A binder for an exposed stretch of β-strands has to cover nonpolar side chains while accommodating the charges and backbone groups that lie among them. The site considered here, on the large ribosomal subunit protein uL24 from Myxococcota, poses this problem by interspersing leucines and valines with arginines and glutamates. No binder described here has been made or assayed, and all structures and binding effects are predictions.

The target sequence is: MAQRIKVGDEVIVISGVDKGKRGKVTRVLLDKNRVVVEGVNQVKRHLKATQAGPGGILEVEAPLSASNVMPVDPETGKPTRIKFQTKDGKKERIAKSGAALPTPQE

The starting design, a helical minibinder of 75 residues, is: GDPTEAELAEEMRMMRLMGLFPDKVRAQAARSDAVRAYVRKVVRDLGENYRGSFTPDDREAFAFLQELIAEMDAQ

Folding the sequences together gives this model.
Amino acid sequence: MAQRIKVGDEVIVISGVDKGKRGKVTRVLLDKNRVVVEGVNQVKRHLKATQAGPGGILEVEAPLSASNVMPVDPETGKPTRIKFQTKDGKKERIAKSGAALPTPQE
Amino acid sequence: GDPTEAELAEEMRMMRLMGLFPDKVRAQAARSDAVRAYVRKVVRDLGENYRGSFTPDDREAFAFLQELIAEMDAQ
Repeated sequence: MAQRIKVGDEVIVISGVDKGKRGKVTRVLLDKNRVVVEGVNQVKRHLKATQAGPGGILEVEAPLSASNVMPVDPETGKPTRIKFQTKDGKKERIAKSGAALPTPQE
Repeated sequence: GDPTEAELAEEMRMMRLMGLFPDKVRAQAARSDAVRAYVRKVVRDLGENYRGSFTPDDREAFAFLQELIAEMDAQ
């Protein structure tokens, strides 16, 4: 099955508390259909002081469902559905405008 | 003291989250004694006390934290 969302894609969140936020995909969890998007679904954990160390705050980003994001069309800057086309023996992801989304090298 | 079951569960969850964005964690560790201490605590607690099986993803996340500690110790 062709992968709809890839690392490096610009995406926009289409549902939930982060709806409307944009960011770059930093990780794809294919087996779970989840993605990590920079600046989205941010979790802050208060670290309490212990015998081992002082208190503070740790910030991490939790994965969200890939079905809650859409790729952004590089020509229009808007959310787009994509088509898969084979060109020169390679599968491409094509935005509604006809623009190709970049495909990371292996 | 020894970590509680609840602490181990939270540390597993936090290890998994930290492993998803290692560059951000490195940046925070560079600027925060609390983050550095927490990373050391997580690796120690899970290495000594966790009795479950790590998935391949868990091993990758744990390895990242071990590498981060080695980087911190090299400073």

Its first helix lies against target residues including Arg45, Val60 and Pro63, its second meets target Glu59 and Glu61, and its third covers target Leu47 and Leu58. Each step makes substitutions in the baseline, meaning the best design so far, and is judged against it.

The first step combines R13Q and L20D in the first helix, where Arg13 has no steady partner and Leu20 rests on target Arg27 and Pro63. The predicted consequence is impaired binding, and the baseline stands. The variant cannot be placed reliably on the target. A carboxylate plausibly suits the proline surface less well than leucine does, although the two substitutions are not separated.

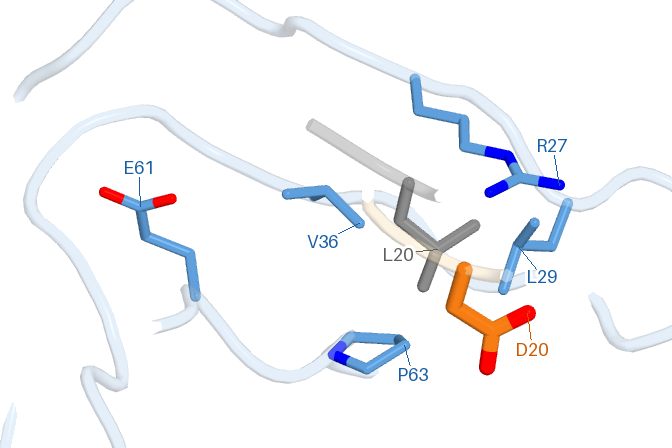
L20D is shown near target Arg27, Val36 and Pro63, with the old side chain gray, the new one orange and target residues blue. Each close-up shows one of several predicted models, with close polar atoms joined by dashes; a bond that most other predictions lack is treated as absent in the text.

E10D shortens a first-helix residue that forms a salt bridge with target Arg45, while D33P replaces a third-helix residue with no persistent contact. Bearing both, the binder is predicted to bind more strongly, and it becomes the baseline. Asp10 keeps the bridge, Pro33 makes no steady contact, and binder Met14 loses touch with target Leu58. A less flexible bridge or a proline stiffening the beginning of the helix could help, but neither can be credited alone.

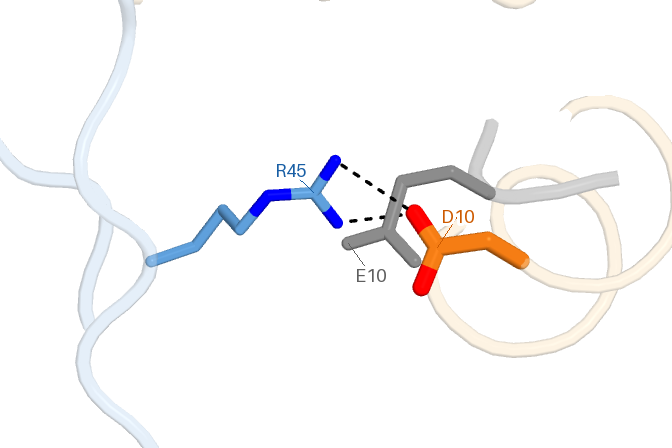
E10D is shown with target Arg45.

L17F enlarges a first-helix leucine that sits against target Val60 and Ala62. It makes predicted binding much weaker and is discarded. No dependable pose emerges, suggesting that this patch accommodates a branched aliphatic group but lacks room for a rigid ring.

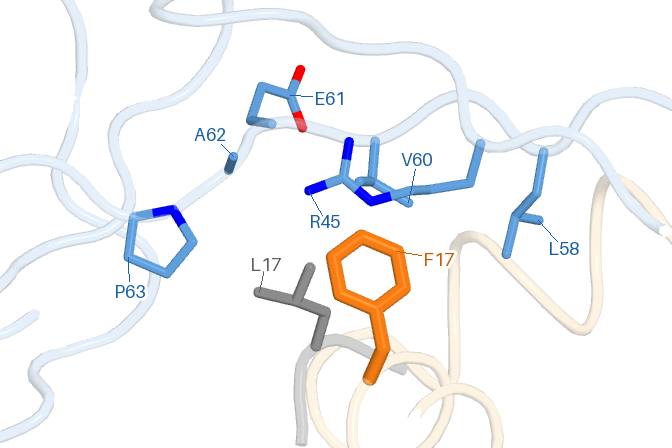
L17F is shown with target Leu58, Val60 and Ala62.

R13Y and M18R both alter the first helix, where Arg13 now grazes target Val43 and Met18 lies on target Leu58. The computed affinity of this variant trails that of the baseline. Tyr13 settles on Val43 and Arg18 still reaches Leu58, while binder Met14 gains contact with both. Binder Gln28, however, no longer rests against target Glu59. The cost of bringing a charge up to a leucine may outweigh the added packing, though the tyrosine could also be responsible.

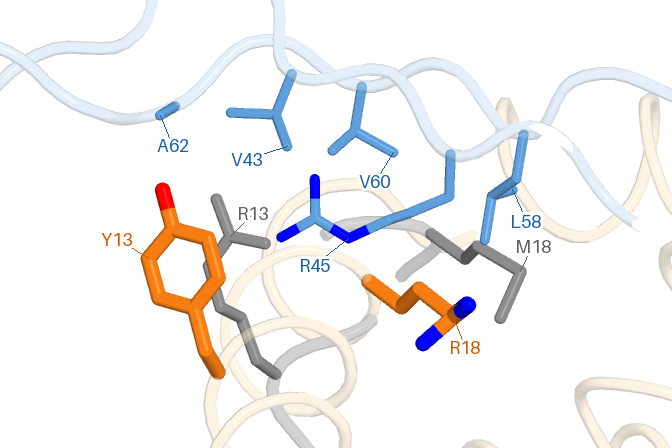
R13Y and M18R are shown with target Val43, Arg45 and Leu58.

K24Q neutralizes a second-helix lysine that pairs with target Glu61. The variant is expected to bind less well. Gln24 touches target Val60 and hydrogen-bonds to the Glu61 backbone, and binder Phe21 spreads onto target Val60, Ala62 and Pro63. These additions apparently do not repay the loss of the salt bridge.

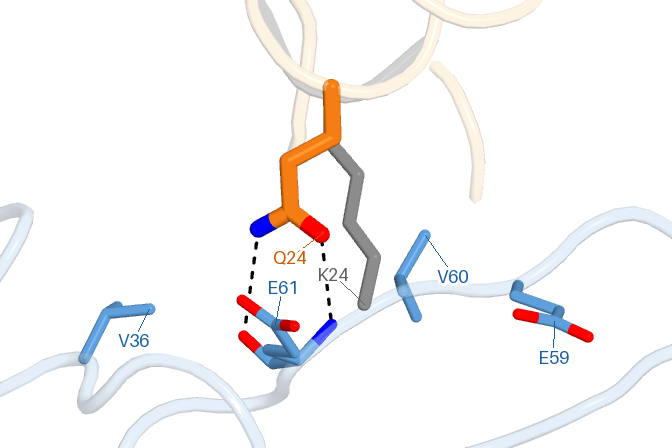
K24Q is shown with target Glu59, Val60 and Glu61, the old binder being laid onto the new pose.

Also in the second helix, Q28H replaces a glutamine that lies along target Glu59 and hydrogen-bonds to its backbone. Severe impairment of binding is predicted, and the complex has no reliable geometry. Histidine can form hydrogen bonds, but its ring probably cannot reproduce the reach and orientation of the flexible amide.

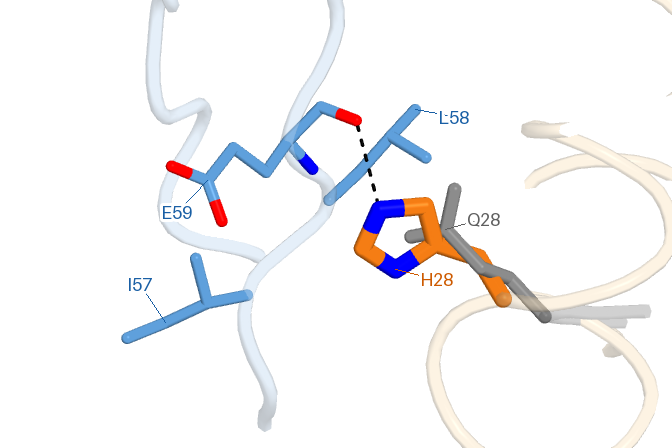
Q28H is shown with target Ile57, Leu58 and Glu59.

Y38Q removes a third-helix ring that covers target Leu47 and Leu58. With this substitution, the binder is modelled as binding less strongly. Gln38 retains only Leu47, and although binder Phe21 gains target Val60, binder Leu17 and Ala34 lose target Ala62 and Leu47, respectively. The likely cause is a loss of packing with no strong interaction to replace it.

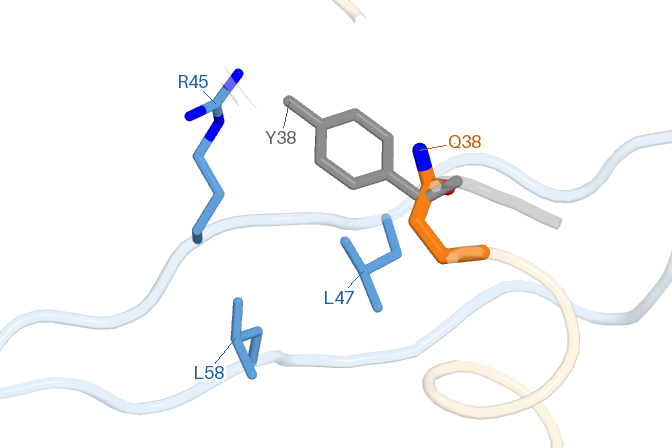
Y38Q is shown with target Arg45, Leu47 and Leu58.

T4S changes a loop residue with no steady target contact, and M14V shortens a first-helix side chain that leans on target Arg45. Together they make predicted binding stronger, and both enter the baseline. Ser4 remains unengaged and Val14 still meets Arg45. Binder Leu20 takes over target Val36 from binder Phe21, which now reaches target Glu38, and binder Lys24 adds packing against target Glu61. The smaller valine may let the interface settle more closely, but this step does not isolate it.

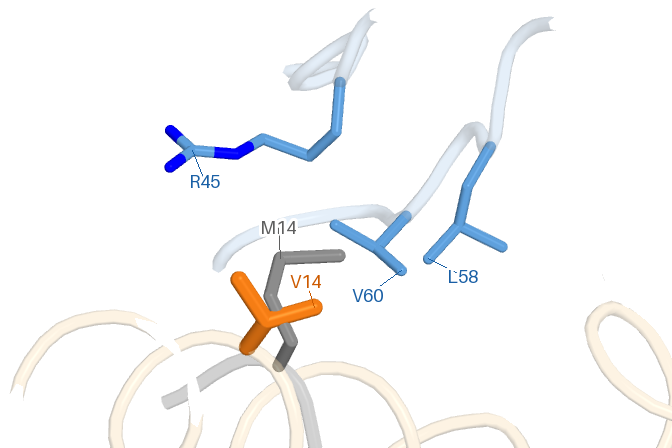
M14V is shown with target Arg45, Leu58 and Val60.

D10G deletes the side chain that bridges to target Arg45. The resulting affinity is computed to fall far below the baseline's, and no trustworthy pose is found. Glycine offers no charge and favors helices poorly, so both the ion pair and the helix presenting it may suffer.

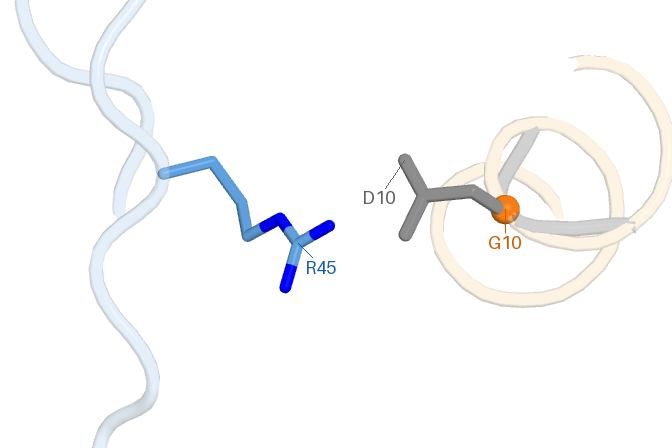
D10G is shown with target Arg45, the variant being laid onto the earlier design's pose.

R16M replaces a first-helix arginine that has no lasting contact with the target. The variant is predicted to bind far worse. Met16 is likewise unengaged, but the backbone hydrogen bond from binder Gly19 to target Arg27 disappears, while binder Phe21 regains target Val36. These small shifts do not readily explain so large a loss; the arginine may contribute through the binder's fold or overall charge.

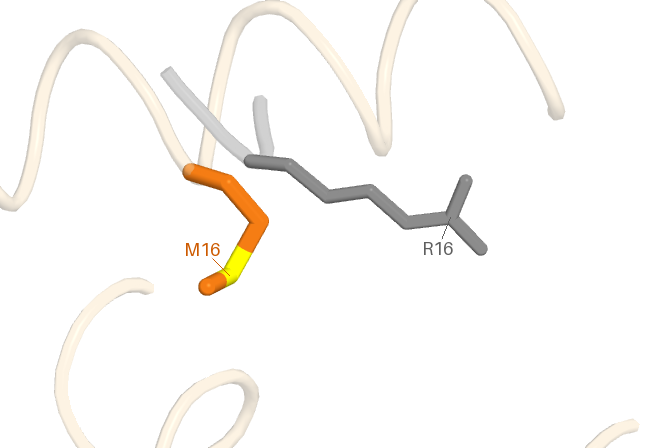
R16M is shown, with no target residue near enough to be drawn.

The binder is next changed by D10F and K24E, at the residues that form salt bridges with target Arg45 and Glu61, respectively. What follows is a large predicted impairment, with no well-defined complex. Phenylalanine cannot form the first ion pair and glutamate reverses the charge in the second, so either could account for the result.

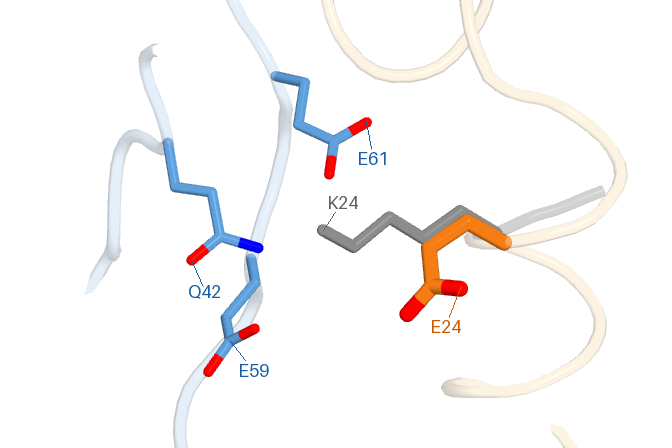
K24E is shown with target Gln42, Glu59 and Glu61, the variant being laid onto the earlier design's pose.

K24E is then made alone, at the lysine that lies against target Glu59 and pairs with Glu61. Bearing only this substitution, the binder is again expected to bind far less strongly, and again cannot be positioned with confidence. The reversal is therefore sufficient for a large loss, presumably because it sets a carboxylate beside two others.

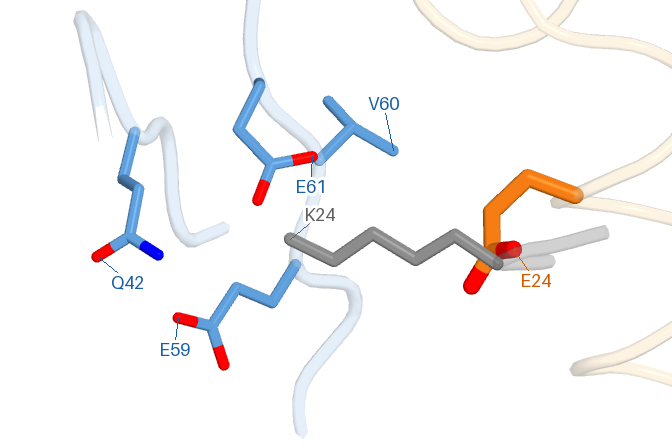
K24E is shown with target Gln42, Glu59, Val60 and Glu61.

D2P and G52D alter two binder loop residues, neither in steady contact with the target. They make modelled binding weaker. Both positions remain unengaged, yet the backbone hydrogen bond to target Arg27 passes from binder Gly19 to Leu20, and binder Phe21 leaves target Glu38 to replace Leu20 on target Val36. The effect appears indirect, perhaps arising from restricted loop conformations.

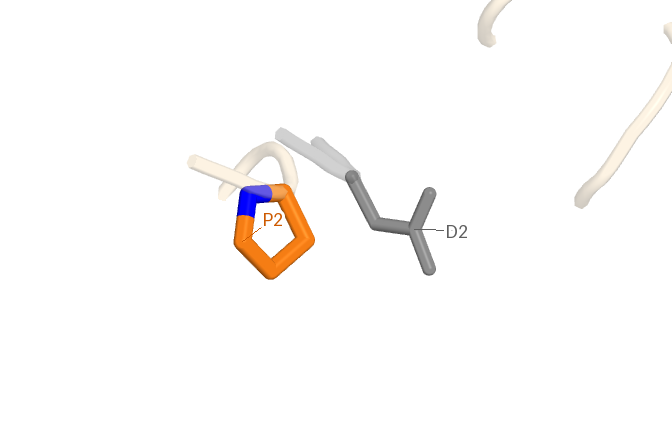
D2P is shown, with no target residue within drawing distance.

K24N replaces the lysine beside target Glu59 and Glu61, while V35M lengthens a third-helix valine resting on target Leu58. This variant is expected to bind far worse, and it yields no credible pose. Asparagine cannot supply the salt bridge and methionine may crowd the leucine, but their shares of the loss are unresolved.

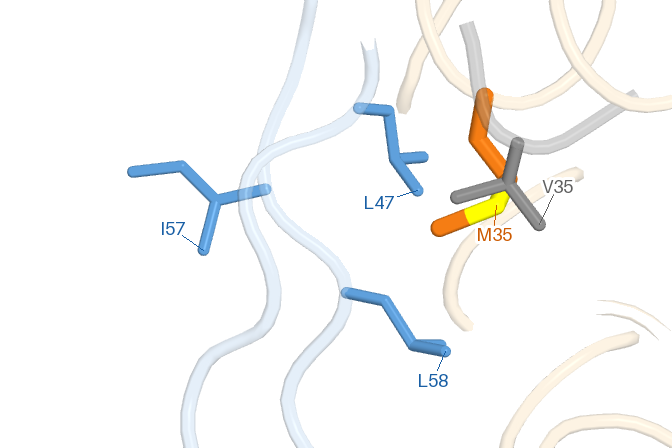
V35M is shown with target Leu47, Ile57 and Leu58.

V35A instead trims the same valine where it meets target Leu58. The predicted result is a severe impairment, with the binder's placement left uncertain. Such sensitivity to two methyl groups suggests that valine fills a space that alanine leaves open, whether against the target or between the binder's helices.

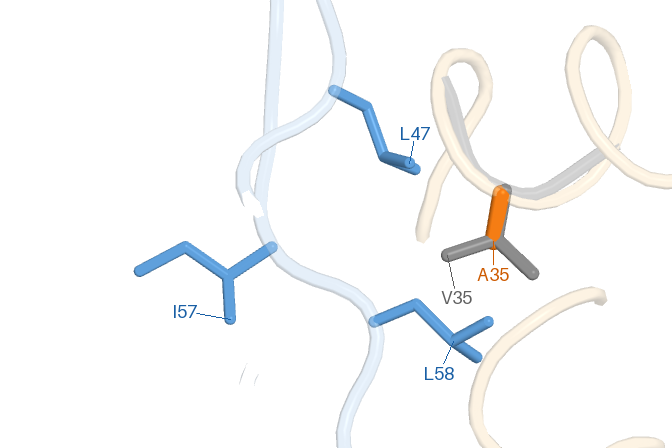
V35A is shown with target Leu47, Ile57 and Leu58, the variant being laid onto the earlier design's pose.

F21N puts a small amide in the loop after the first helix, where phenylalanine touches target Thr26, Glu38 and Glu61. So substituted, the binder is predicted to bind more strongly, and it becomes the baseline. Asn21 lies against target Val60 and Glu61 and hydrogen-bonds to the Glu61 backbone. Satisfying an exposed backbone group is probably worth more here than a ring whose partners are largely polar and shift between variants.

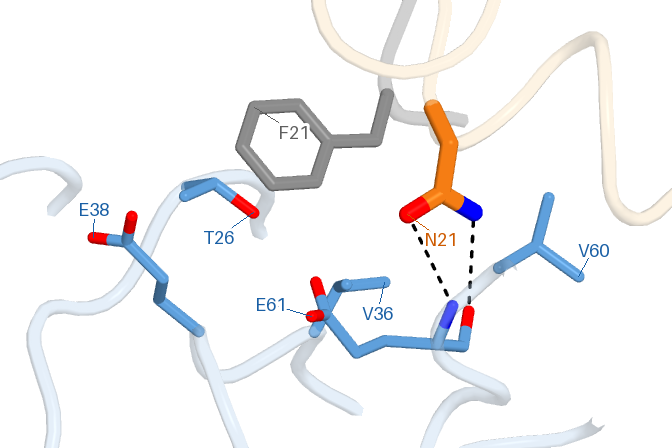
F21N is shown with target Thr26, Glu38, Val60 and Glu61.

D2P is now paired with S4T, both at loop positions lacking steady target contacts. They make predicted binding essentially no different, and the baseline is kept. Neither new residue engages the target. This tolerance hints that G52D drove the earlier loss alongside D2P, and M14V the gain alongside T4S, although neither is examined alone.

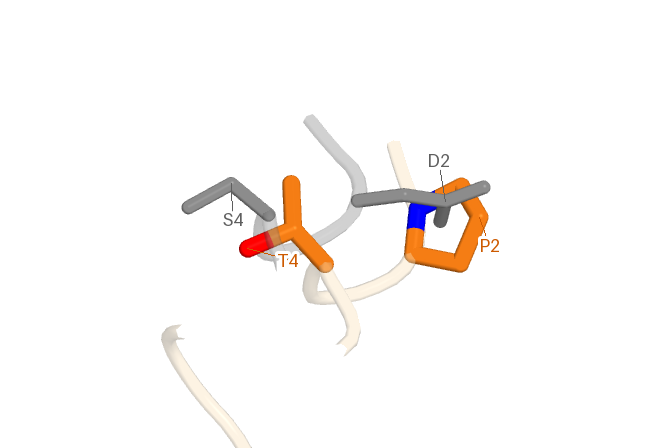
D2P and S4T are shown, with no target residue close enough to appear.

Y38D places an acid where the third-helix tyrosine covers target Leu47 and Leu58. The computed affinity roughly equals that of the baseline, which retains tyrosine. Asp38 keeps Leu47, gives up Leu58 and forms a salt bridge with target Arg45, while binder Lys24 slips off target Glu59. The new ion pair plausibly offsets the lost packing, a compensation unavailable to the neutral glutamine tried earlier.

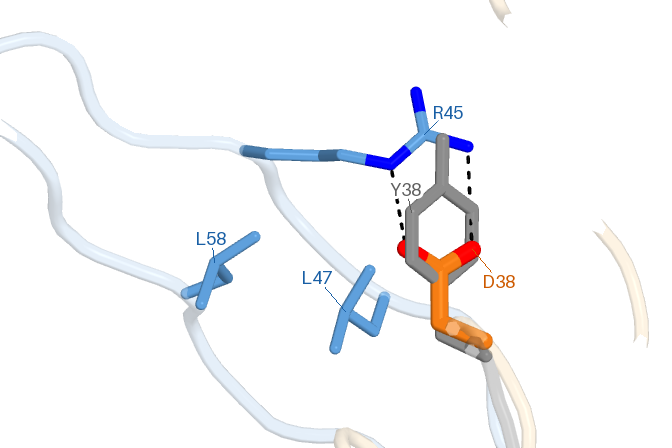
Y38D is shown with target Arg45, Leu47 and Leu58.

The best design of the series carries T4S, E10D, M14V, F21N and D33P. It has a confidently modelled interface and is predicted to bind far better than the starting design.

Its sequence is: GDPSEAELADEMRVMRLMGLNPDKVRAQAARSPAVRAYVRKVVRDLGENYRGSFTPDDREAFAFLQELIAEMDAQ

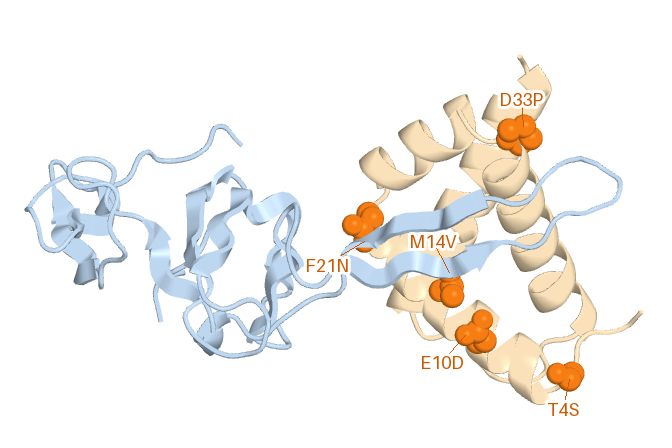
The whole final complex is shown with the target pale blue, the binder pale orange and the side chains that differ from the start as orange spheres.

For this target, the predictions favor closely fitted nonpolar side chains bordered by complementary charges. Binder Leu17 suits target Val60 and Ala62, and binder Val35 suits target Leu58; enlarging the former to phenylalanine or trimming the latter to alanine is strongly disfavored. Binder Met18 and Leu20 extend this surface and seem best left uncharged, although that evidence comes from paired substitutions. Position 38 accepts either tyrosine over the target's leucines or aspartate reaching target Arg45, whereas glutamine fares worse.

Among the polar contacts, the predictions favor an acid at binder position 10 facing target Arg45, with valine nearby at 14, and lysine at 24 facing target Glu61. They also favor amides at 21 and 28 that hydrogen-bond to the target backbone at Glu61 and Glu59. In the binder's fourth helix, Asp57 and Glu60 form modelled salt bridges with target Lys32 and Arg27, though no step probes their value. The changes to avoid are removing the acid at 10, neutralizing or reversing the charge at 24, placing histidine at 28, and exchanging Arg16 for methionine, even though that arginine makes no steady contact with the target.